Interviewer: The target is a galectin, with this sequence: VSFEISNMEMKLGETLKLKGQIQDNRFAINLGRGPDELSLHFNPRFNESVIVCNSKEAGCWGQEHRDDHMCFSQGADVKFTVTFQSEEFKVTLPDGYQLTFPNRLDHSHLSYLSVRGLHISAFKLK

The starting minibinder is: GDLDIIFRGTNKKAIRETFFAALKGLRKLIKDEEELKEAKKEFLEILDAAEEGEPVEITIKFYNPQ

Predicted structure:
């Protein structure tokens, strides 16, 4: 299952909380202004044992950031949060580890969310 | 602007669960209780009519009151 939200509103300081079950060997959360304008692509990959983060601007991917702190297990229930701040995104993983990714596109509000490879059981934007 | 939410999948139970979880999470962006009630009704009608195991795409829109 995937879902996609357009014309939503996520402002600086707001947090996205997600709970779900991982369905594939990878999942992704995308936050931005559209499918070709992503401020954060958060992509845990189990077959590579790595969390990949990137940005996409005008349909072009930026430079990948890779983090080897894989605390997600394939097929498991997971809970994590994404906080949107002026200089960076802060992702808090289930074990309390915090991953950061720069706000390269420098937007102060986001309007687009998509979720892939994750069966959502809880979702909250506050 | 209109809030657009698109749900895609082949498993009707998973789509239904994701829909209700998403709506609960978006409550602060959905201020009109009647619109929310109508959206739930519309979603379930479309989902119930969909053939099990086939790809389905359901779009739900929430309009801002003037």
């Amino acid at each position: 299952v995937s879902f996609e939200i357009s014309n939503m509103e996520m402002k600086l300081g707001e947090t996205l909380k997600l709970k779900g079950q991982i369905q594939d060997n990878r999942f992704a959360i995308n936050l931005g202004r559209g499918p070709d304008e992503l401020s954060l692509h958060f992509n845990p990959r189990f077959n590579e044992s790595v969390i990949v983060c990137n940005s996409k601007e005008a349909g072009c991917w930026g430079q990948e950031h890779r983090d080897d702190h894989m605390c997600f297990s394939q097929g498991a229930d997971v809970k994590f949060t994404v906080t949107f701040q002026s200089e960076e995104f802060k992702v808090t993983l289930p074990d309390g580890y915090q991953l950061t990714f720069p706000n390269r596109l420098d937007h102060s509000h986001l309007s687009y969310l998509s979720v892939r490879g994750l069966h959502i059981s809880a979702f909250k934007l506050k | 602007g209109d809030l657009d939410i698109i749900f895609r999948g082949t498993n009707k139970k998973a789509i239904r669960e994701t829909f209700f979880a998403a709506l609960k999470g978006l409550r602060k962006l959905i201020k009109d209780e009647e619109e929310l009630k109508e959206a739930k009704k519309e979603f379930l009608e479309i989902l119930d009519a969909a053939e099990e195991g086939e790809p389905v795409e359901i779009t739900i829109k929430f309009y801002n009151p003037q």

Designer: Every structure and every effect on binding here is a computed prediction, not a measurement.

Interviewer: D2P in the binder: keep or toss?

Designer: Keep; predicted binding improves. Binder position 2 sits in the loop leading into the first strand, and both aspartate and proline make a backbone hydrogen bond to target N7. The contacts don't explain the gain, though proline may help by stiffening the loop or removing a negative charge.

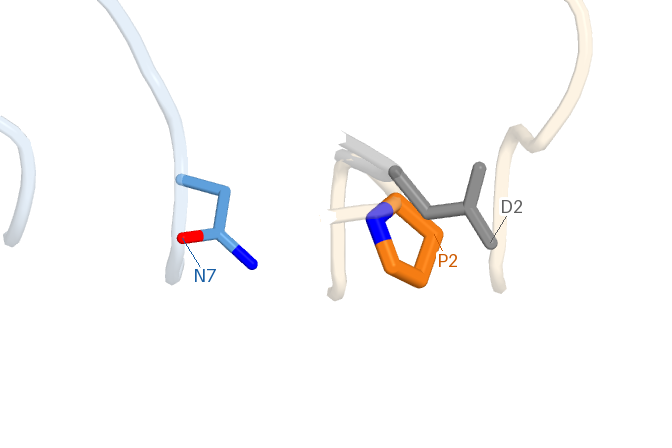
D2P beside target N7, with the old side chain gray, the new one orange and target residues blue. Each close-up shows one of several predicted models, with close polar atoms joined by dashes; only those that persist from model to model count as bonds in the text.

Interviewer: Is the T18I variant predicted to be the better binder?

Designer: No, it is predicted worse. T18, in the binder's first helix, rests against target V1 and F3. Isoleucine keeps both and also reaches target I120, so added contact is no guarantee of improvement. Threonine's smaller size or its hydroxyl may suit this spot better.

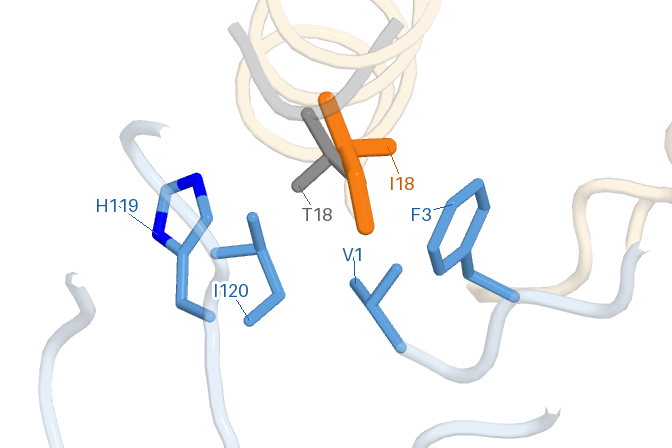
T18I with target V1, F3, H119 and I120.

Interviewer: With E17A and K28L together, would you expect a stronger or weaker binder?

Designer: Weaker, by prediction. Both lie in the first helix. Binder E17 hydrogen-bonds to target H119, whereas alanine only grazes target I120. Binder K28 forms a salt bridge with target E14 and a hydrogen bond to the backbone of target L125, while leucine finds no lasting partner. Losing these polar links probably hurts, but neither replacement can be singled out.

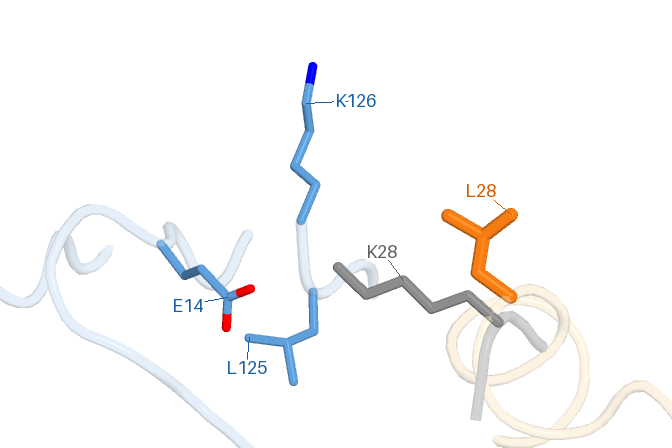
K28L with target E14, L125 and K126.

Interviewer: Where does I5S land relative to the best design so far?

Designer: Far below it in predicted binding. The binder's I5, on the first strand, lies against the target's own I5. With serine, the binder cannot be placed reliably, so there are no new contacts to interpret. A small polar side chain plausibly removes hydrophobic support for the interface or for the binder's fold.

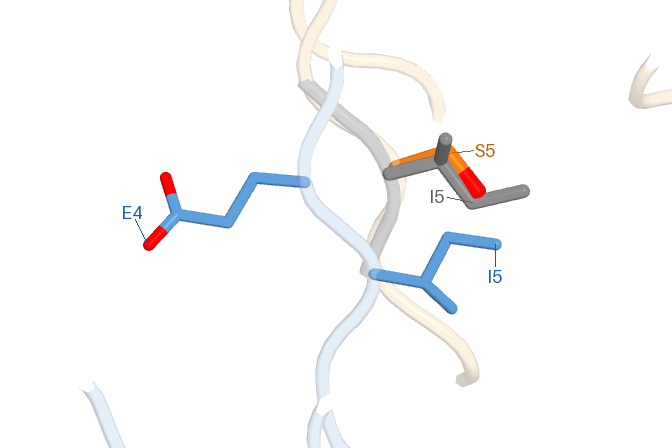
I5S with target E4 and I5.

Interviewer: I'm deciding whether to order I6T. Should it bind better or worse?

Designer: Neither; it is predicted about the same, so I6 stays. Both residues pair with target E4 through a hydrogen bond between backbones. That bond needs no particular side chain, and threonine, branched like isoleucine, is comfortable in a strand.

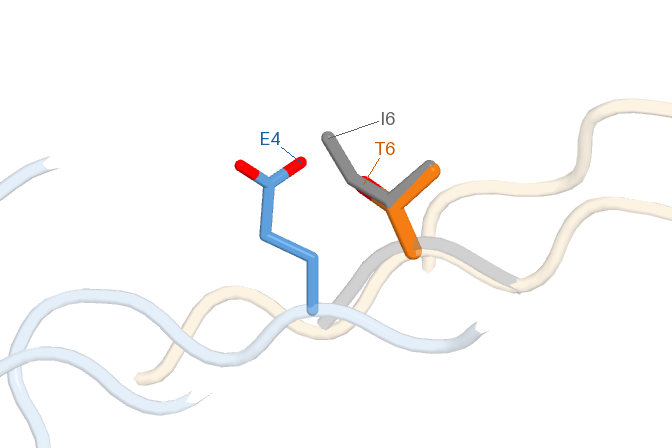
I6T beside target E4.

Interviewer: After P2Y and L26Y, does the binder hold the target more or less avidly?

Designer: Less avidly, the prediction suggests. Tyrosine at position 2 keeps the backbone bond to target N7. In the first helix, L26 touches target I5 and F123, and tyrosine extends that to target M8 and L125. The larger, more polar ring may fit this hydrophobic patch poorly, or losing proline may be the cost; this variant cannot separate them.

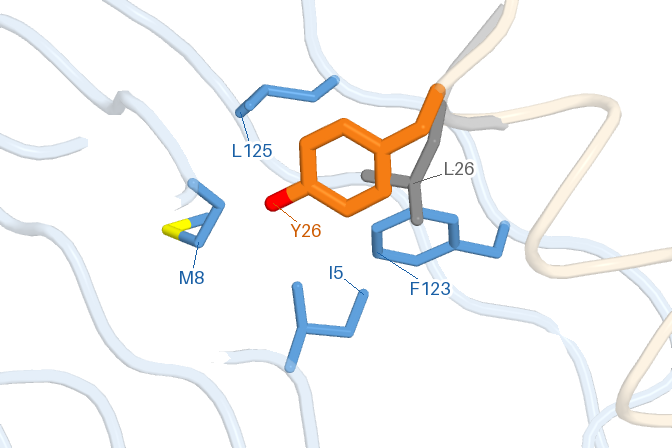
L26Y with target I5, M8, F123 and L125.

Interviewer: Would you keep or toss I6N?

Designer: Either; predicted binding is unaffected, and I6 remains. Asparagine preserves the backbone pairing with target E4. Elsewhere, binder R8 loses its salt bridge to that glutamate, while binder I15 gains contact with target V1. As with threonine, the backbone seems to matter most at position 6.

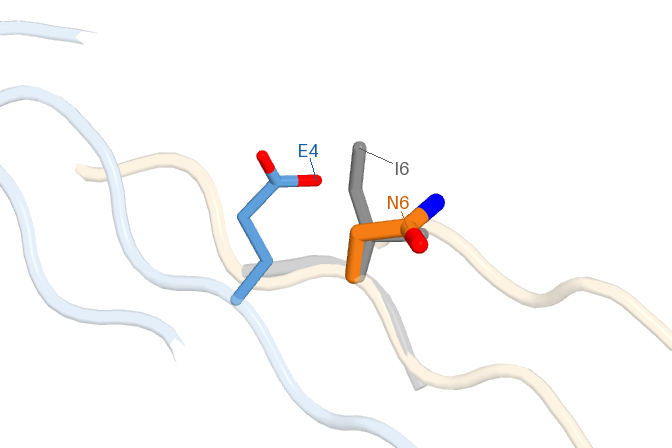
I6N beside target E4.

Interviewer: Is V56I predicted to make a better binder?

Designer: No, a comparable one, so it isn't carried forward. Position 56 is on the binder's second strand, where neither residue steadily touches the target. Binder I15 gains contact with target V1, without evident benefit.

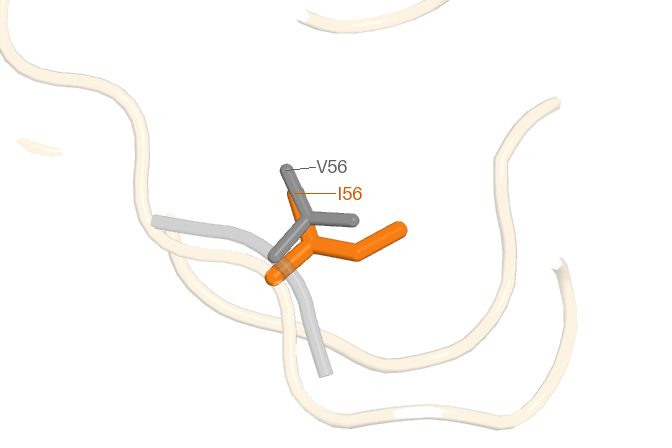
V56I, with no target residue close enough to be drawn.

Interviewer: Would G25Y give a stronger or weaker binder?

Designer: A weaker one, as modelled. G25, in the first helix, makes a backbone hydrogen bond with target F123. Tyrosine trades that for side-chain contact with target I5, F123 and L125. Meanwhile, binder L26 loses target I5 and F123, and binder L3 shifts from target M8 to I5. Glycine probably allows a close approach that the bulky ring disrupts.

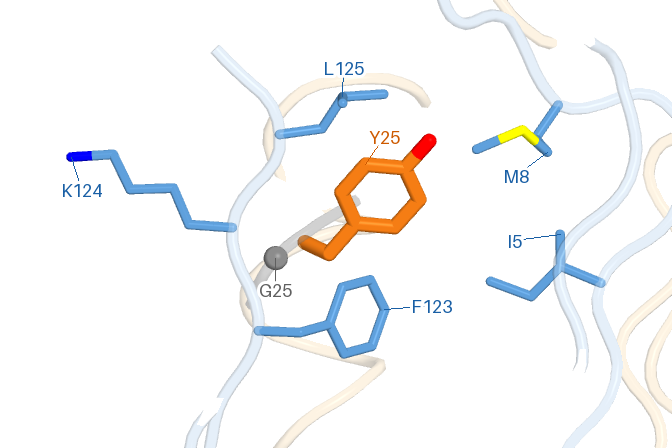
G25Y with target I5, M8, F123, K124 and L125.

Interviewer: How does D4T place against the best design so far?

Designer: Far above it in predicted binding, so it joins D2P. This first-strand position keeps its backbone pairing with target S6, and binder I15 gains contact with target V1. That contact also appears in variants that make no difference, so it is an unlikely explanation. Threonine favors strands much more than aspartate does and may steady the pairing; removing the charge could also help.

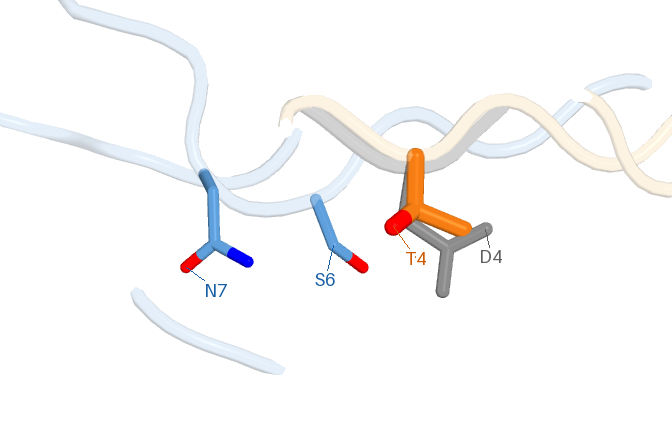
D4T with target S6 and N7.

Interviewer: If I order E17L, should I expect better or worse binding?

Designer: Expect about the same, so E17 stays. Leucine gives up the hydrogen bond to target H119 and only brushes target I120, while binder A21 settles against target I120 and S121. Either that packing compensates, or the hydrogen bond contributes little.

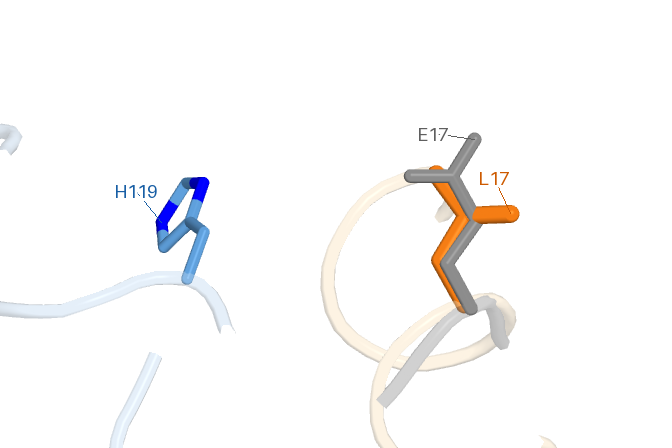
E17L beside target H119.

Interviewer: Does A21I make binding more or less avid?

Designer: More avid, by prediction, and it is carried forward. In the best design so far, this helix alanine scarcely reaches target I120, S121, A122 and F123. Isoleucine sits firmly against that stretch, suggesting that its larger hydrophobic side chain fills spare room. Binder I6 also gains packing against target E4, and binder T18 against target I120.

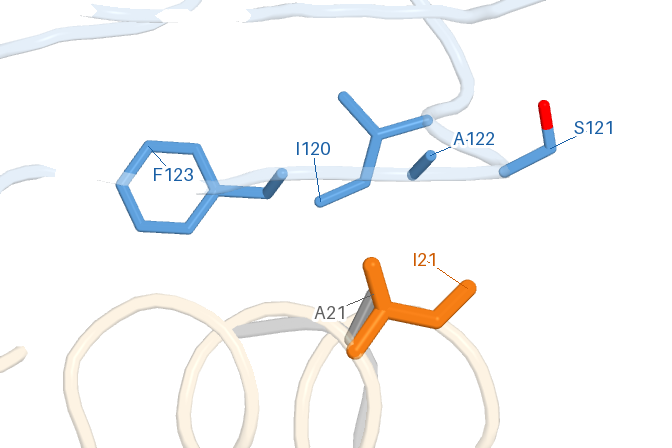
A21I with target I120, S121, A122 and F123.

Interviewer: F7L with A22L: keep or toss?

Designer: Keep both; computed binding improves. On the strand, F7 rests on target F3, whereas leucine only skims target S2 and F3. On the helix, A22 hardly reaches target F3, I120 and F123, whereas leucine engages them along with target I5. Binder I5 and I6 lose their packing against target I5 and E4, respectively. The helix may be taking over hydrophobic space from the strand, but the credit belongs to the pair.

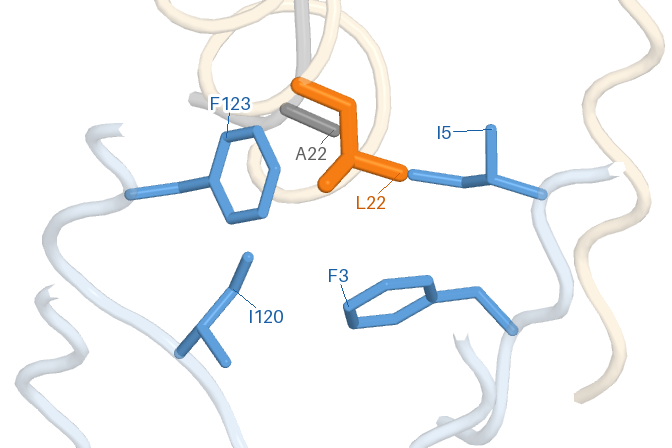
A22L with target F3, I5, I120 and F123.

Interviewer: Is the I15V variant the better binder in the prediction?

Designer: No, it is predicted comparable, and I15 is retained. Both side chains reach from the first helix to target V1, so isoleucine's extra carbon appears dispensable.

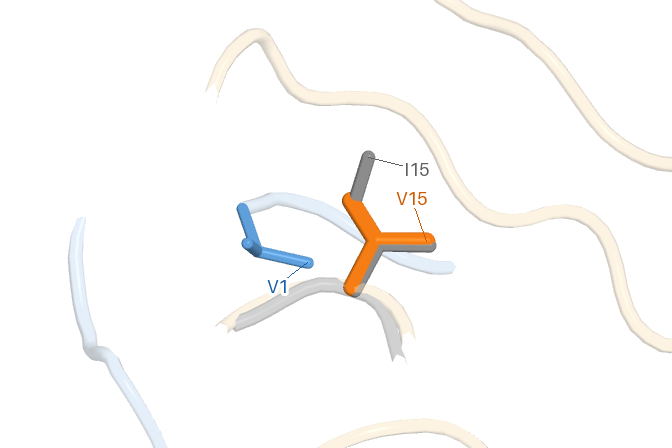
I15V beside target V1.

Interviewer: Would you call K28W stronger or weaker?

Designer: Neither; modelled binding is comparable, so K28 stays. The salt bridge to target E14 disappears, and tryptophan hydrogen-bonds to the backbone of target L125. One polar link may substitute for another, something leucine's side chain cannot offer in the earlier paired variant.

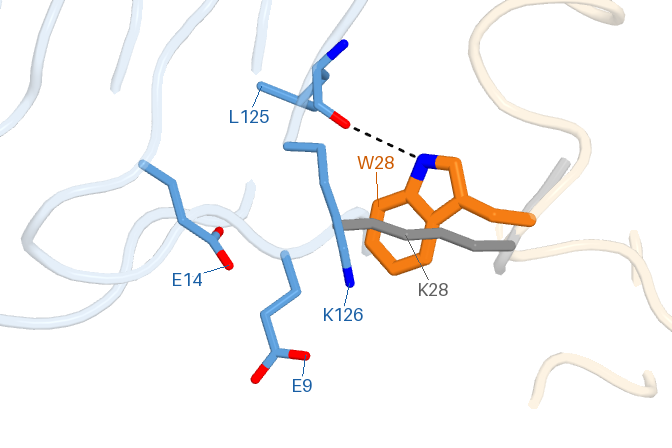
K28W with target E9, E14, L125 and K126.

Interviewer: Where does A14L land against the best design so far?

Designer: On par in predicted binding, so it isn't adopted. Alanine and leucine at this helix position both touch target H119, and binder L3 loses contact with target M8. The extra bulk seems tolerated but brings no net gain.

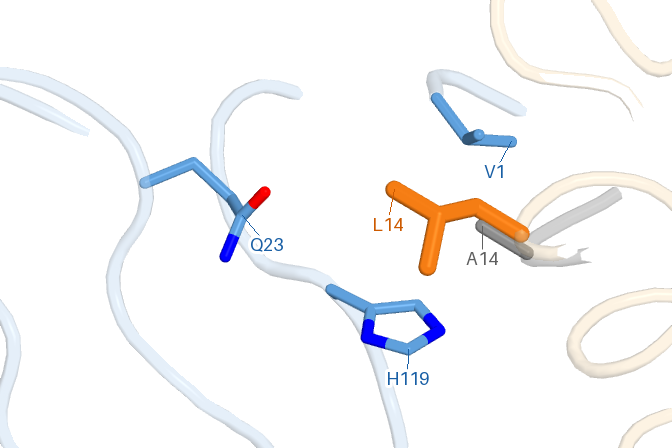
A14L with target V1, Q23 and H119.

Interviewer: I'm considering ordering T18W. Would it bind better or worse?

Designer: Worse; predicted binding drops. Binder T18 now touches target V1, F3 and I120. Tryptophan adds target S2 and H119, but binder I15 loses target V1. Both isoleucine and tryptophan reach more of the target and fare worse, which suggests this position suits something small or polar.

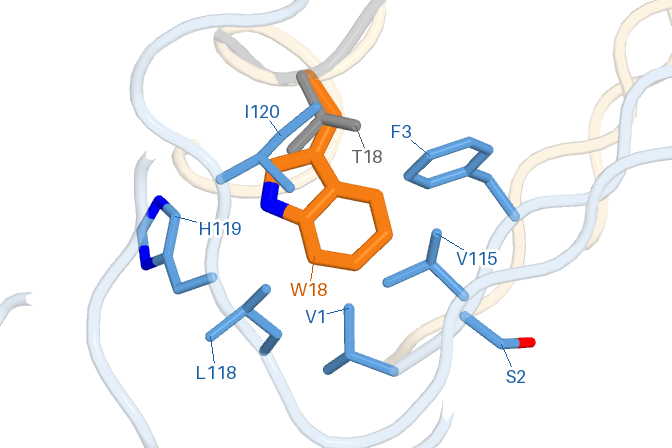
T18W with target V1, S2, F3, H119 and I120 among the surrounding residues.

Interviewer: Which design is best overall?

Designer: The one carrying D2P, D4T, F7L, A21I and A22L. It has a confidently modelled interface and is predicted to bind far better than the start. Its sequence is: GPLTIILRGTNKKAIRETFFILLKGLRKLIKDEEELKEAKKEFLEILDAAEEGEPVEITIKFYNPQ

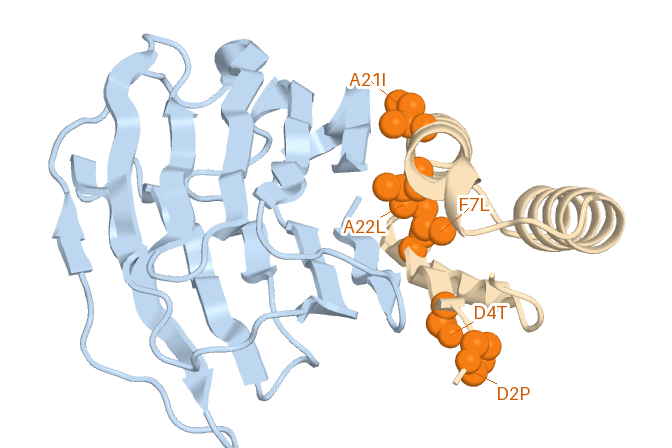
The whole final complex, with the target pale blue, the binder pale orange and side chains that differ from the start as orange spheres.

Interviewer: What does this target want from a binder?

Designer: The predictions favor a paired strand beside a closely fitted helix. Binder positions 4, 6 and 8 make backbone bonds with target S6, E4 and S2, and binder R8 adds a salt bridge to target E4. Proline at position 2 and especially threonine at 4 are preferred over aspartate, while position 6 accepts isoleucine, threonine or asparagine.

On the helix, they favor medium-sized hydrophobic side chains: binder I21, L22 and L26 cover the patch around target F3, I5, I120 and F123, with L22 supported only in combination with binder L7. Binder L3 and L29 cover target M8. Positions 14, 15, 17 and 28 each tolerate the single replacement tried.

The predictions argue against serine at binder position 5, larger hydrophobic residues at 18 and tyrosine in place of G25, as well as E17A with K28L and P2Y with L26Y. They favor added bulk where there appears to be room, as at position 21, and small residues at 18 and 25.